# Side-chain changes in a nanobody designed against a prohead protease

The target was a prohead protease from Bacillaceae.

Target sequence: MNINSLILSTLGDVGVPVSFLNYTGSDQTYITFFEYDQGALLEADDEEVSTVYYIQVDVYSPGNYLNLVNQVKQKMKQAGFKKNAETEMYENDTKLFHKVLRFYFISETEE

Starting nanobody, numbered sequentially: QVQLQESGGGLVQAGGSLRLSCTTSGFTSSIVIISWFRQAPGEEREFVGAINVRSGRTYYADSVKGRFTISRDNAKNTFYLQMNSLKTEDTAVYYCAAISFEGSSGGINYPSFYWGQGTQVTVSS

Computed backbone of the complex, before any changes:
């Protein structure tokens, strides 16, 4: 499972740049993501063990981004990600609102 | 005080190898990602590679895949970028960066990016 490719395809049509780790372009509204934890495998009877991926998605904007944030949540949910946390802050250095969304994804189909 | 210090840069002929080091100190929370970026004069800083510290999973830009390798030492406070088969296009200042969860809001730790000072790599023909 290439989780980064899944996230890129999942968010591919939200209308703003989506980048792994860091955004280096000029758009004022953008999304970054990364895997911040790869949890322990669940014990199972067979060797095809489930893997839990913990994903952080960061949405940045200088203005109102509520519709974009809701769209990100919806797209991630539709792709099988489960949201487990969120918070919001303002980045004084860049003058951007910053929404932090955390998801997990269980890969039960290894093949 | 959080610090990232790169070392190991220098002058090398094309086809040669160098190993860069990134030594970390002062982090109060676990480092999540260690990454390498580079910036040539007049260009934007570009992604080179990263390692998820806990899982060991690595990621590389296409331009360096198969030539560069990220690793860490047993003490877990130093990370390496092994650069093989160097090309003149690899000439740049190389930066180490870290993501660590230092802040908290609503019971959620949130990320901070930390950058090193950079080390010059020059590949001559």
């Amino acid at each position: 499972m290439n989780i980064n490719s899944l996230i890129l395809s999942t968010l591919g049509d939200v209308g703003v740049p989506v980048s792994f780790l860091n955004y280096t372009g000029s758009d004022q509204t953008y999304i970054t993501f990364f895997e911040y934890d790869q949890g322990a495998l669940l014990e199972a009877d067979d060797e095809e063990v489930s893997t839990v991926y913990y994903i952080q998605v960061d949405v940045y904007s200088p203005g109102n981004y509520l519709n974009l944030v809701n769209q990100v949540k919806q797209k991630m949910k539709q792709a099988g990600f489960k949201k487990n946390a969120e918070t919001e802050m303002y980045e004084n250095d860049t003058k951007l609102f910053h929404k932090v969304l955390r998801f997990y994804f269980i890969s039960e189909t290894e093949e | 005080q959080v610090q990232l210090q790169e070392s190991g840069g220098g002058l090398v002929q094309a086809g040669g190898s160098l190993r860069l080091s990134c030594t970390t100190s002062g982090f109060t929370s676990s480092i999540v990602i260690i990454s390498w970026f580079r910036q040539a004069p007049g260009e934007e800083r570009e992604f080179v590679g990263a390692i998820n510290v806990r899982s060991g999973r690595t990621y590389y830009a296409d331009s360096v895949k198969g030539r560069f390798t990220i690793s860490r030492d047993n003490a877990k406070n130093t990370f390496y970028l092994q650069m093989n088969s160097l090309k003149t296009e690899d000439t740049a200042v190389y930066y180490c960066a870290a993501i660590s969860f230092e802040g908290s809001s609503g019971g959620i730790n949130y990320p901070s990016f930390y950058w090193g000072q950079g080390t010059q790599v020059t590949v001559s023909s």

All structures and outcomes were computational predictions, and none was measured in a laboratory.

## Step 1: Arg54Asp/Ser55Ile

Arg54Asp/Ser55Ile gave a large predicted loss against its parent, the starting design. In the parent's CDR2, Arg54 formed a salt bridge with target Asp37, and Ser55 lay against target Gln38. The variant could not be placed reliably, but an aspartate facing Asp37 would plausibly be repelled.

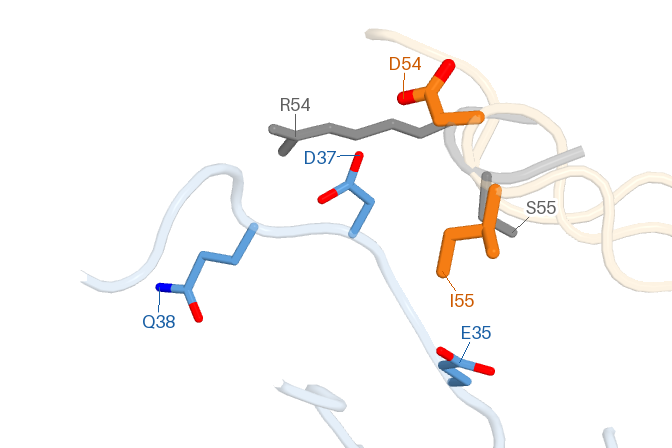
Arg54Asp/Ser55Ile near target Glu35, Asp37 and Gln38, with old side chains gray, new ones orange and target residues blue. Here and below, any dashes link polar atoms that lie close in one sampled model; a bond that most other predictions lack is treated as absent in the text.

## Step 2: Asn52Tyr/Phe101Ile

Asn52Tyr/Phe101Ile came out behind in the prediction. Binder Asn52 had hydrogen-bonded to the backbone of target Glu35, while Phe101 in CDR3 had grazed target Phe34, Tyr36, Gln56 and Arg102. The new binding geometry was uncertain, leaving crowding by the larger tyrosine only a possibility.

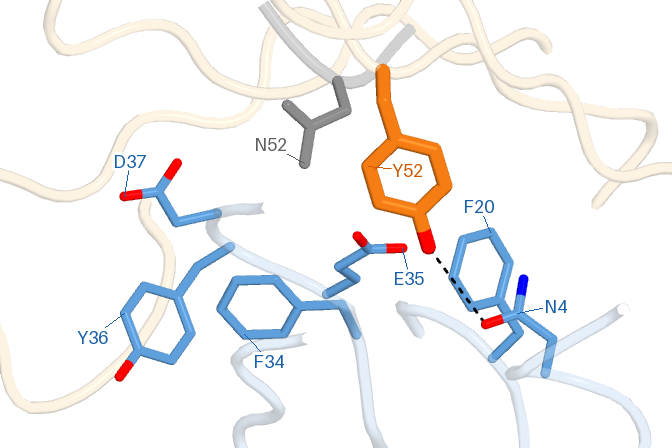
Asn52Tyr beside target Phe34, Glu35 and Tyr36.

## Step 3: Arg57Asn/Ser105Tyr/Ile108Phe

Arg57Asn/Ser105Tyr/Ile108Phe left the prediction about level and was not kept. Asn57 in CDR2 lost arginine's salt bridge to target Glu35 and hydrogen bond to Gln38. In CDR3, Tyr105 reached target Met89, and Phe108 added target Val100 to its position's contacts with Ala85, Thr87 and Arg102. Added packing may have offset the lost polar bonds.

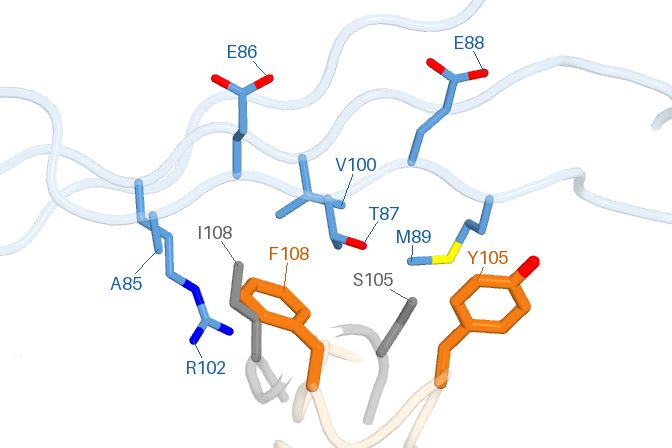
Ser105Tyr and Ile108Phe near target Thr87, Met89 and Val100.

## Step 4: Phe101Ala/Ile108His/Phe113Tyr

A predicted loss followed Phe101Ala/Ile108His/Phe113Tyr. In the parent's CDR3, Ile108 rested on target Ala85, Thr87 and Arg102, Phe113 covered target Leu21 and Asn22, and Phe101 made only light contact. Each change reduced hydrophobic character, a possible cause, although no dependable complex emerged.

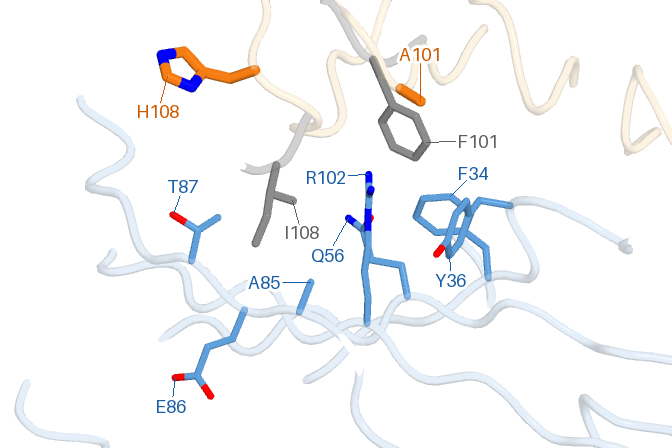
Phe101Ala and Ile108His overlaid on the parent's pose, near target Phe34, Thr87 and Arg102.

## Step 5: Ile33Val/Ile99Leu

Ile33Val/Ile99Leu came out ahead in the prediction and became the parent. Val33 in CDR1 kept target Leu21 but released Phe34, which Leu99 in CDR3 still contacted. Elsewhere, binder Ala50, Arg57 and Tyr110 gained target Phe20, Tyr53 and His98, respectively, while binder Phe37 lost Asn22 and binder Pro111 lost Gln56. These conservative changes may have let the interface settle differently.

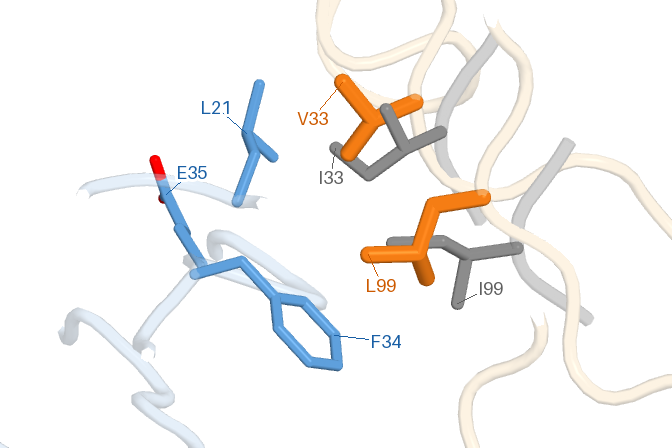
Ile33Val/Ile99Leu beside target Leu21, Phe34 and Glu35.

## Step 6: Leu99Phe/Asn109Arg

Leu99Phe/Asn109Arg fell far behind in the prediction. Binder Leu99 had leaned on target Phe34, and Asn109 in CDR3 had brushed target Gln56 and Arg102. The variant's placement was unresolved; an oversized ring or a positive charge near Arg102 could have been responsible.

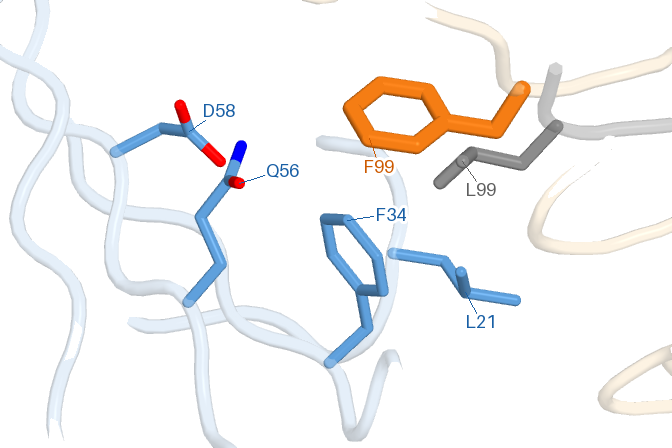
Leu99Phe near target Leu21, Phe34 and Gln56.

## Step 7: Ser55Thr/Tyr110Trp/Phe113Asn

Ser55Thr/Tyr110Trp/Phe113Asn produced a large predicted loss. In the parent, Tyr110 lay against target Met89, Glu91 and His98, Phe113 met target Asn22, and Ser55 skimmed target Gln38. Without a trustworthy complex, added bulk at 110 and the missing ring at 113 remained candidate explanations.

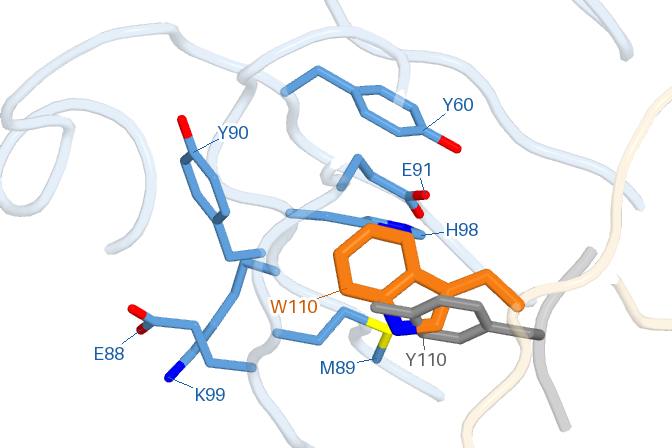
Tyr110Trp superimposed on the parent's pose, near target Met89, Glu91 and His98.

## Step 8: Arg57Asn/Tyr110Arg/Phe113Gln

The prediction put Arg57Asn/Tyr110Arg/Phe113Gln far behind. It removed the arginine paired with target Glu35 and the rings contacting target Met89 and Asn22, and its own contacts could not be assigned. Because step 3 had tolerated Asn57, the polar replacements in CDR3 seemed likelier causes.

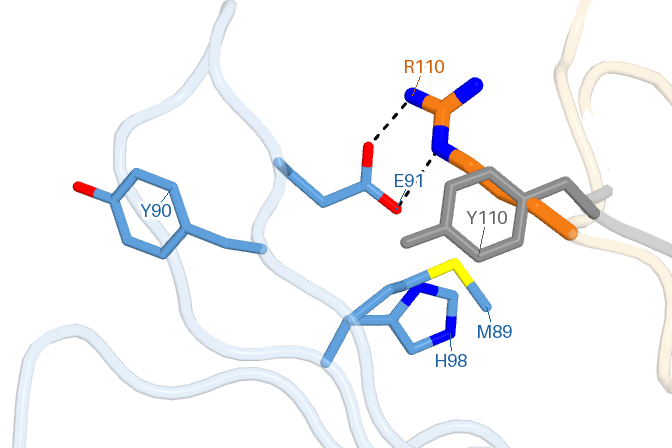
Tyr110Arg beside target Met89, Glu91 and His98.

## Step 9: Tyr59Trp/Asn109Val/Pro111Met

Tyr59Trp/Asn109Val/Pro111Met brought a large predicted loss. Tyr59 in CDR2 had hydrogen-bonded to target Glu35 and touched Ile3, Asn4 and Phe20, while Pro111 in CDR3 sat on target Phe34. Losing the hydroxyl or proline's rigidity might have mattered, but the modelled arrangement was too uncertain to tell.

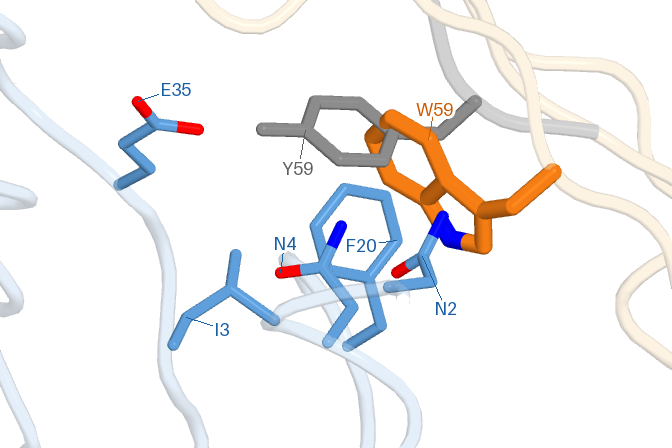
Tyr59Trp near target Ile3, Asn4, Phe20 and Glu35.

## Step 10: Ser55Gly/Asn109Glu

Ser55Gly/Asn109Glu gave a large predicted gain and was carried forward. Where binder Asn109 had made only glancing contact, Glu109 formed a salt bridge with target Arg102 and backbone hydrogen bonds with Gln56 and Arg102. Binder Ser105 also gained a backbone hydrogen bond with target Thr87. Gly55 had no persistent contact, so charge pairing seemed the likelier source, although glycine could have eased the CDR2 turn.

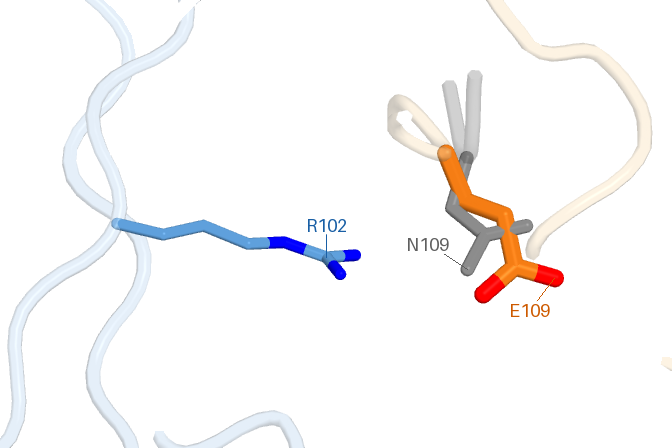
Asn109Glu beside target Arg102.

## Step 11: Val32Ser/Glu109Ser

Val32Ser/Glu109Ser came out far behind in the prediction. Ser32 in CDR1 exchanged valine's packing against target Tyr36 for a hydrogen bond to its backbone. Binder Ser109 no longer engaged the target, suggesting that the new bond could not make up for the lost salt bridge and packing.

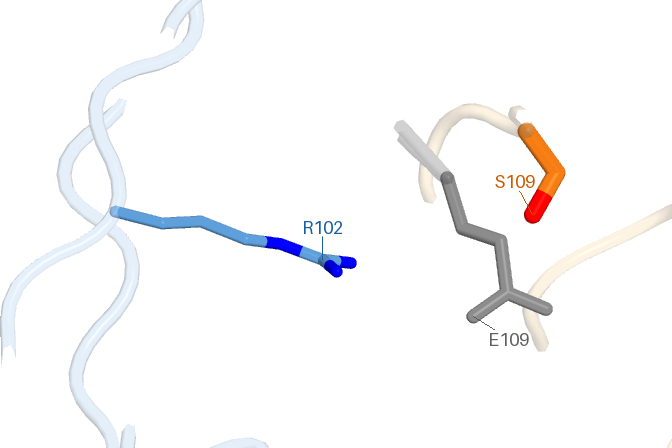
Glu109Ser beside target Arg102.

## Step 12: Asn52Pro/Arg57Lys

With Asn52Pro/Arg57Lys, the predicted loss was large. Binder Pro52 could not donate asparagine's hydrogen bond to the target Glu35 backbone and made no steady contact instead. Binder Lys57 kept the charge but lost the salt bridge to target Glu35 and contact with Tyr53. Together the changes apparently loosened CDR2 from this strand.

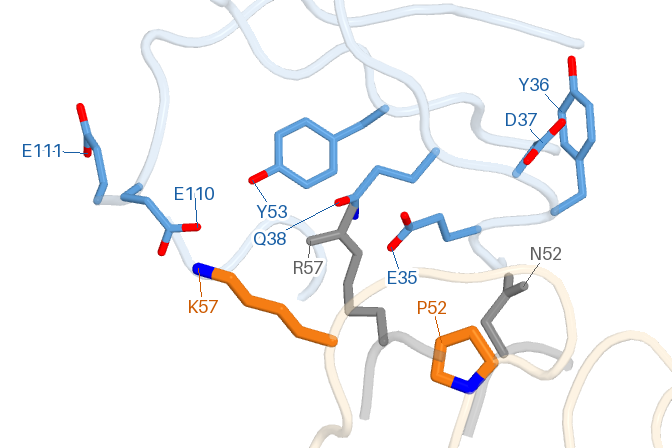
Asn52Pro/Arg57Lys near target Glu35, Gln38 and Tyr53.

## Step 13: Arg57His/Phe101Tyr

Arg57His/Phe101Tyr ended far behind the parent in the prediction. Binder His57 hydrogen-bonded to target Glu35 and Gln38 but formed no salt bridge. Binder Tyr101 kept target Phe34 and bonded to Arg102, while losing Tyr36. The new hydrogen bonds may have been poor substitutes, although neither change was tested alone.

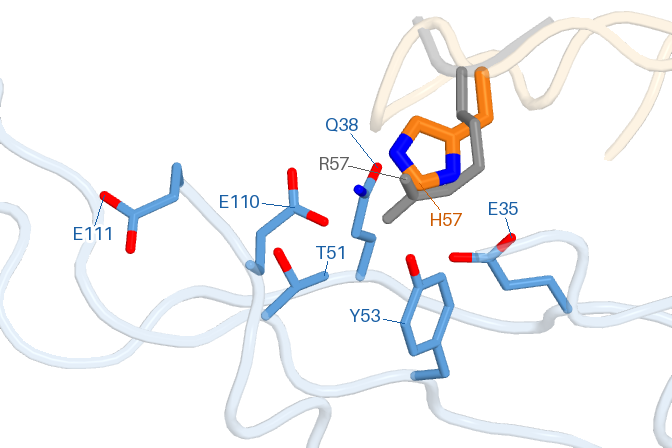
Arg57His near target Glu35, Gln38 and Tyr53.

## Step 14: Ile108Phe/Glu109Asn

A large predicted loss accompanied Ile108Phe/Glu109Asn. Binder Phe108 traded target Arg102 for Val100, binder Asn109 lost glutamate's bonds to target Gln56 and Arg102, and binder Ser105 stopped bonding to target Thr87. Since step 3 had tolerated Phe108, removing the glutamate was the more probable cause.

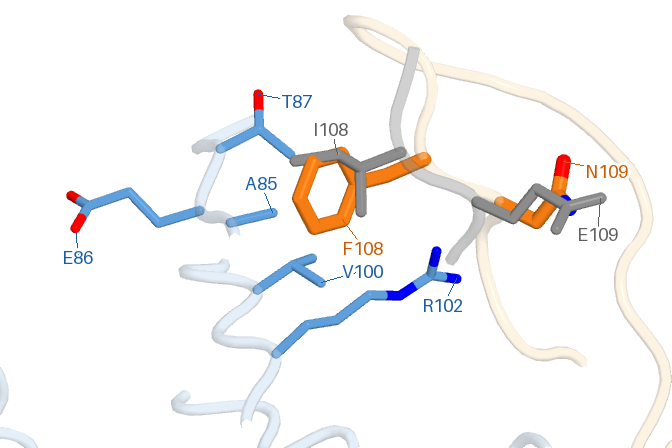
Ile108Phe/Glu109Asn near target Thr87, Val100 and Arg102.

## Step 15: Tyr59Asp/Glu109His

Tyr59Asp/Glu109His came out behind in the prediction. Binder Asp59 hydrogen-bonded to target Asn2 and Asn4 but gave up Phe20 and Glu35. Binder His109 lost the salt bridge yet retained a backbone hydrogen bond with target Gln56, which perhaps made this loss milder than those in steps 11 and 14.

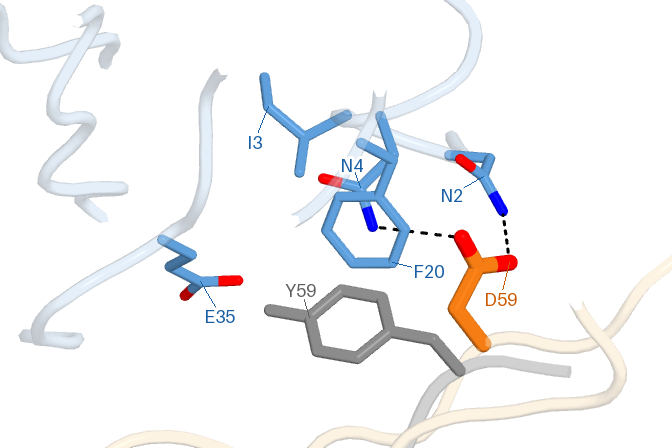
Tyr59Asp near target Asn2, Asn4, Phe20 and Glu35.

## Step 16: Asn52Val/Phe101Trp/Tyr110Leu

Asn52Val/Phe101Trp/Tyr110Leu yielded a predicted gain and became the parent. Binder Val52 nestled against target Glu35 and Tyr36, so asparagine's hydrogen bond was dispensable here. The larger Trp101 kept target Phe34 and Tyr36 and extended to Gln56, while binder Leu110 preserved contact with target Met89. Broader nonpolar coverage of the strands may have helped, though no single change could be credited.

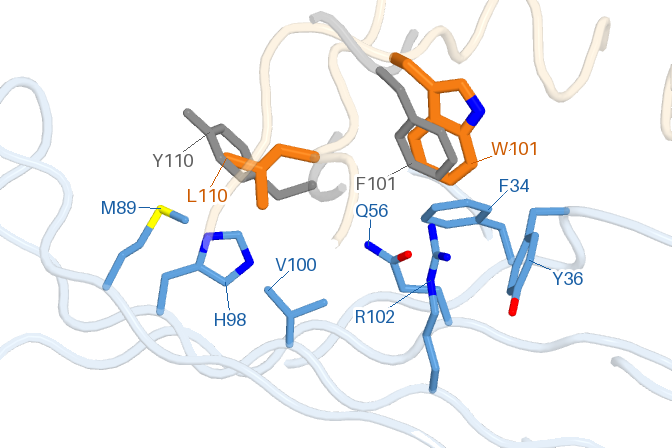
Phe101Trp and Tyr110Leu near target Phe34, Tyr36, Gln56 and Met89.

## Step 17: Ile108Ser/Leu110Trp

Ile108Ser/Leu110Trp resulted in a large predicted loss. Binder Ser108 lost isoleucine's contacts with target Ala85, Glu86, Thr87 and Arg102. Binder Trp110 spread from target Met89 to Glu91, His98 and Val100, but its reach either failed to compensate or was itself disruptive.

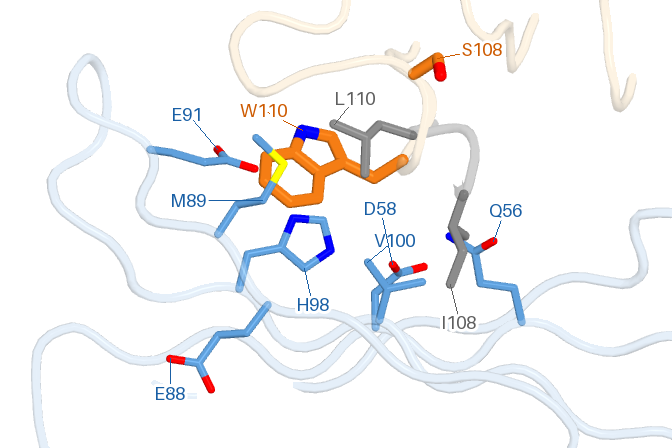
Ile108Ser/Leu110Trp near target Met89, Glu91, His98 and Val100.

## The resulting design

The best design came from step 16 and carried Ile33Val/Asn52Val/Ser55Gly/Ile99Leu/Phe101Trp/Asn109Glu/Tyr110Leu. It came out far ahead of the start in the prediction, with a confidently modelled interface.

Final sequence: QVQLQESGGGLVQAGGSLRLSCTTSGFTSSIVVISWFRQAPGEEREFVGAIVVRGGRTYYADSVKGRFTISRDNAKNTFYLQMNSLKTEDTAVYYCAALSWEGSSGGIELPSFYWGQGTQVTVSS

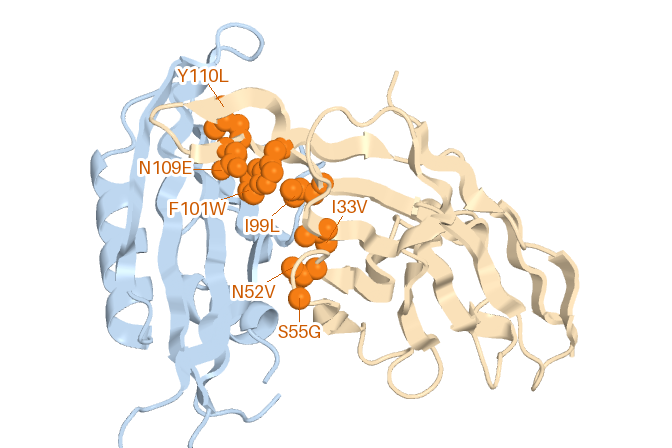
The final complex, with the target pale blue, the binder pale orange and side chains differing from the start as orange spheres.

## What the predictions favored

The predictions favored nonpolar coverage of the target's strands together with matched charges. Binder Val32, Val52, Leu99, Trp101 and Pro111 covered the patch formed by target Phe34 and Tyr36. Binder Val33, Phe113 and framework Phe37 and Phe47 lined target Phe20 to Asn22. Binder position 108 suited a sizable hydrophobic side chain, and leucine at 110 sufficed against target Met89.

The best-supported charge pair joined binder Glu109 to target Arg102, as every step replacing that glutamate fell behind. Binder Arg54 and Arg57 paired with target Asp37 and Glu35, respectively, and binder Tyr59 also bonded to Glu35, although Arg57 was once replaced without net cost.

Because changes always came in combination, the cautions remained inferences. The predictions disfavored designs with like charges facing target Asp37 or Arg102, polar replacements at binder 108 or 113, phenylalanine at 99, or tryptophan at 110.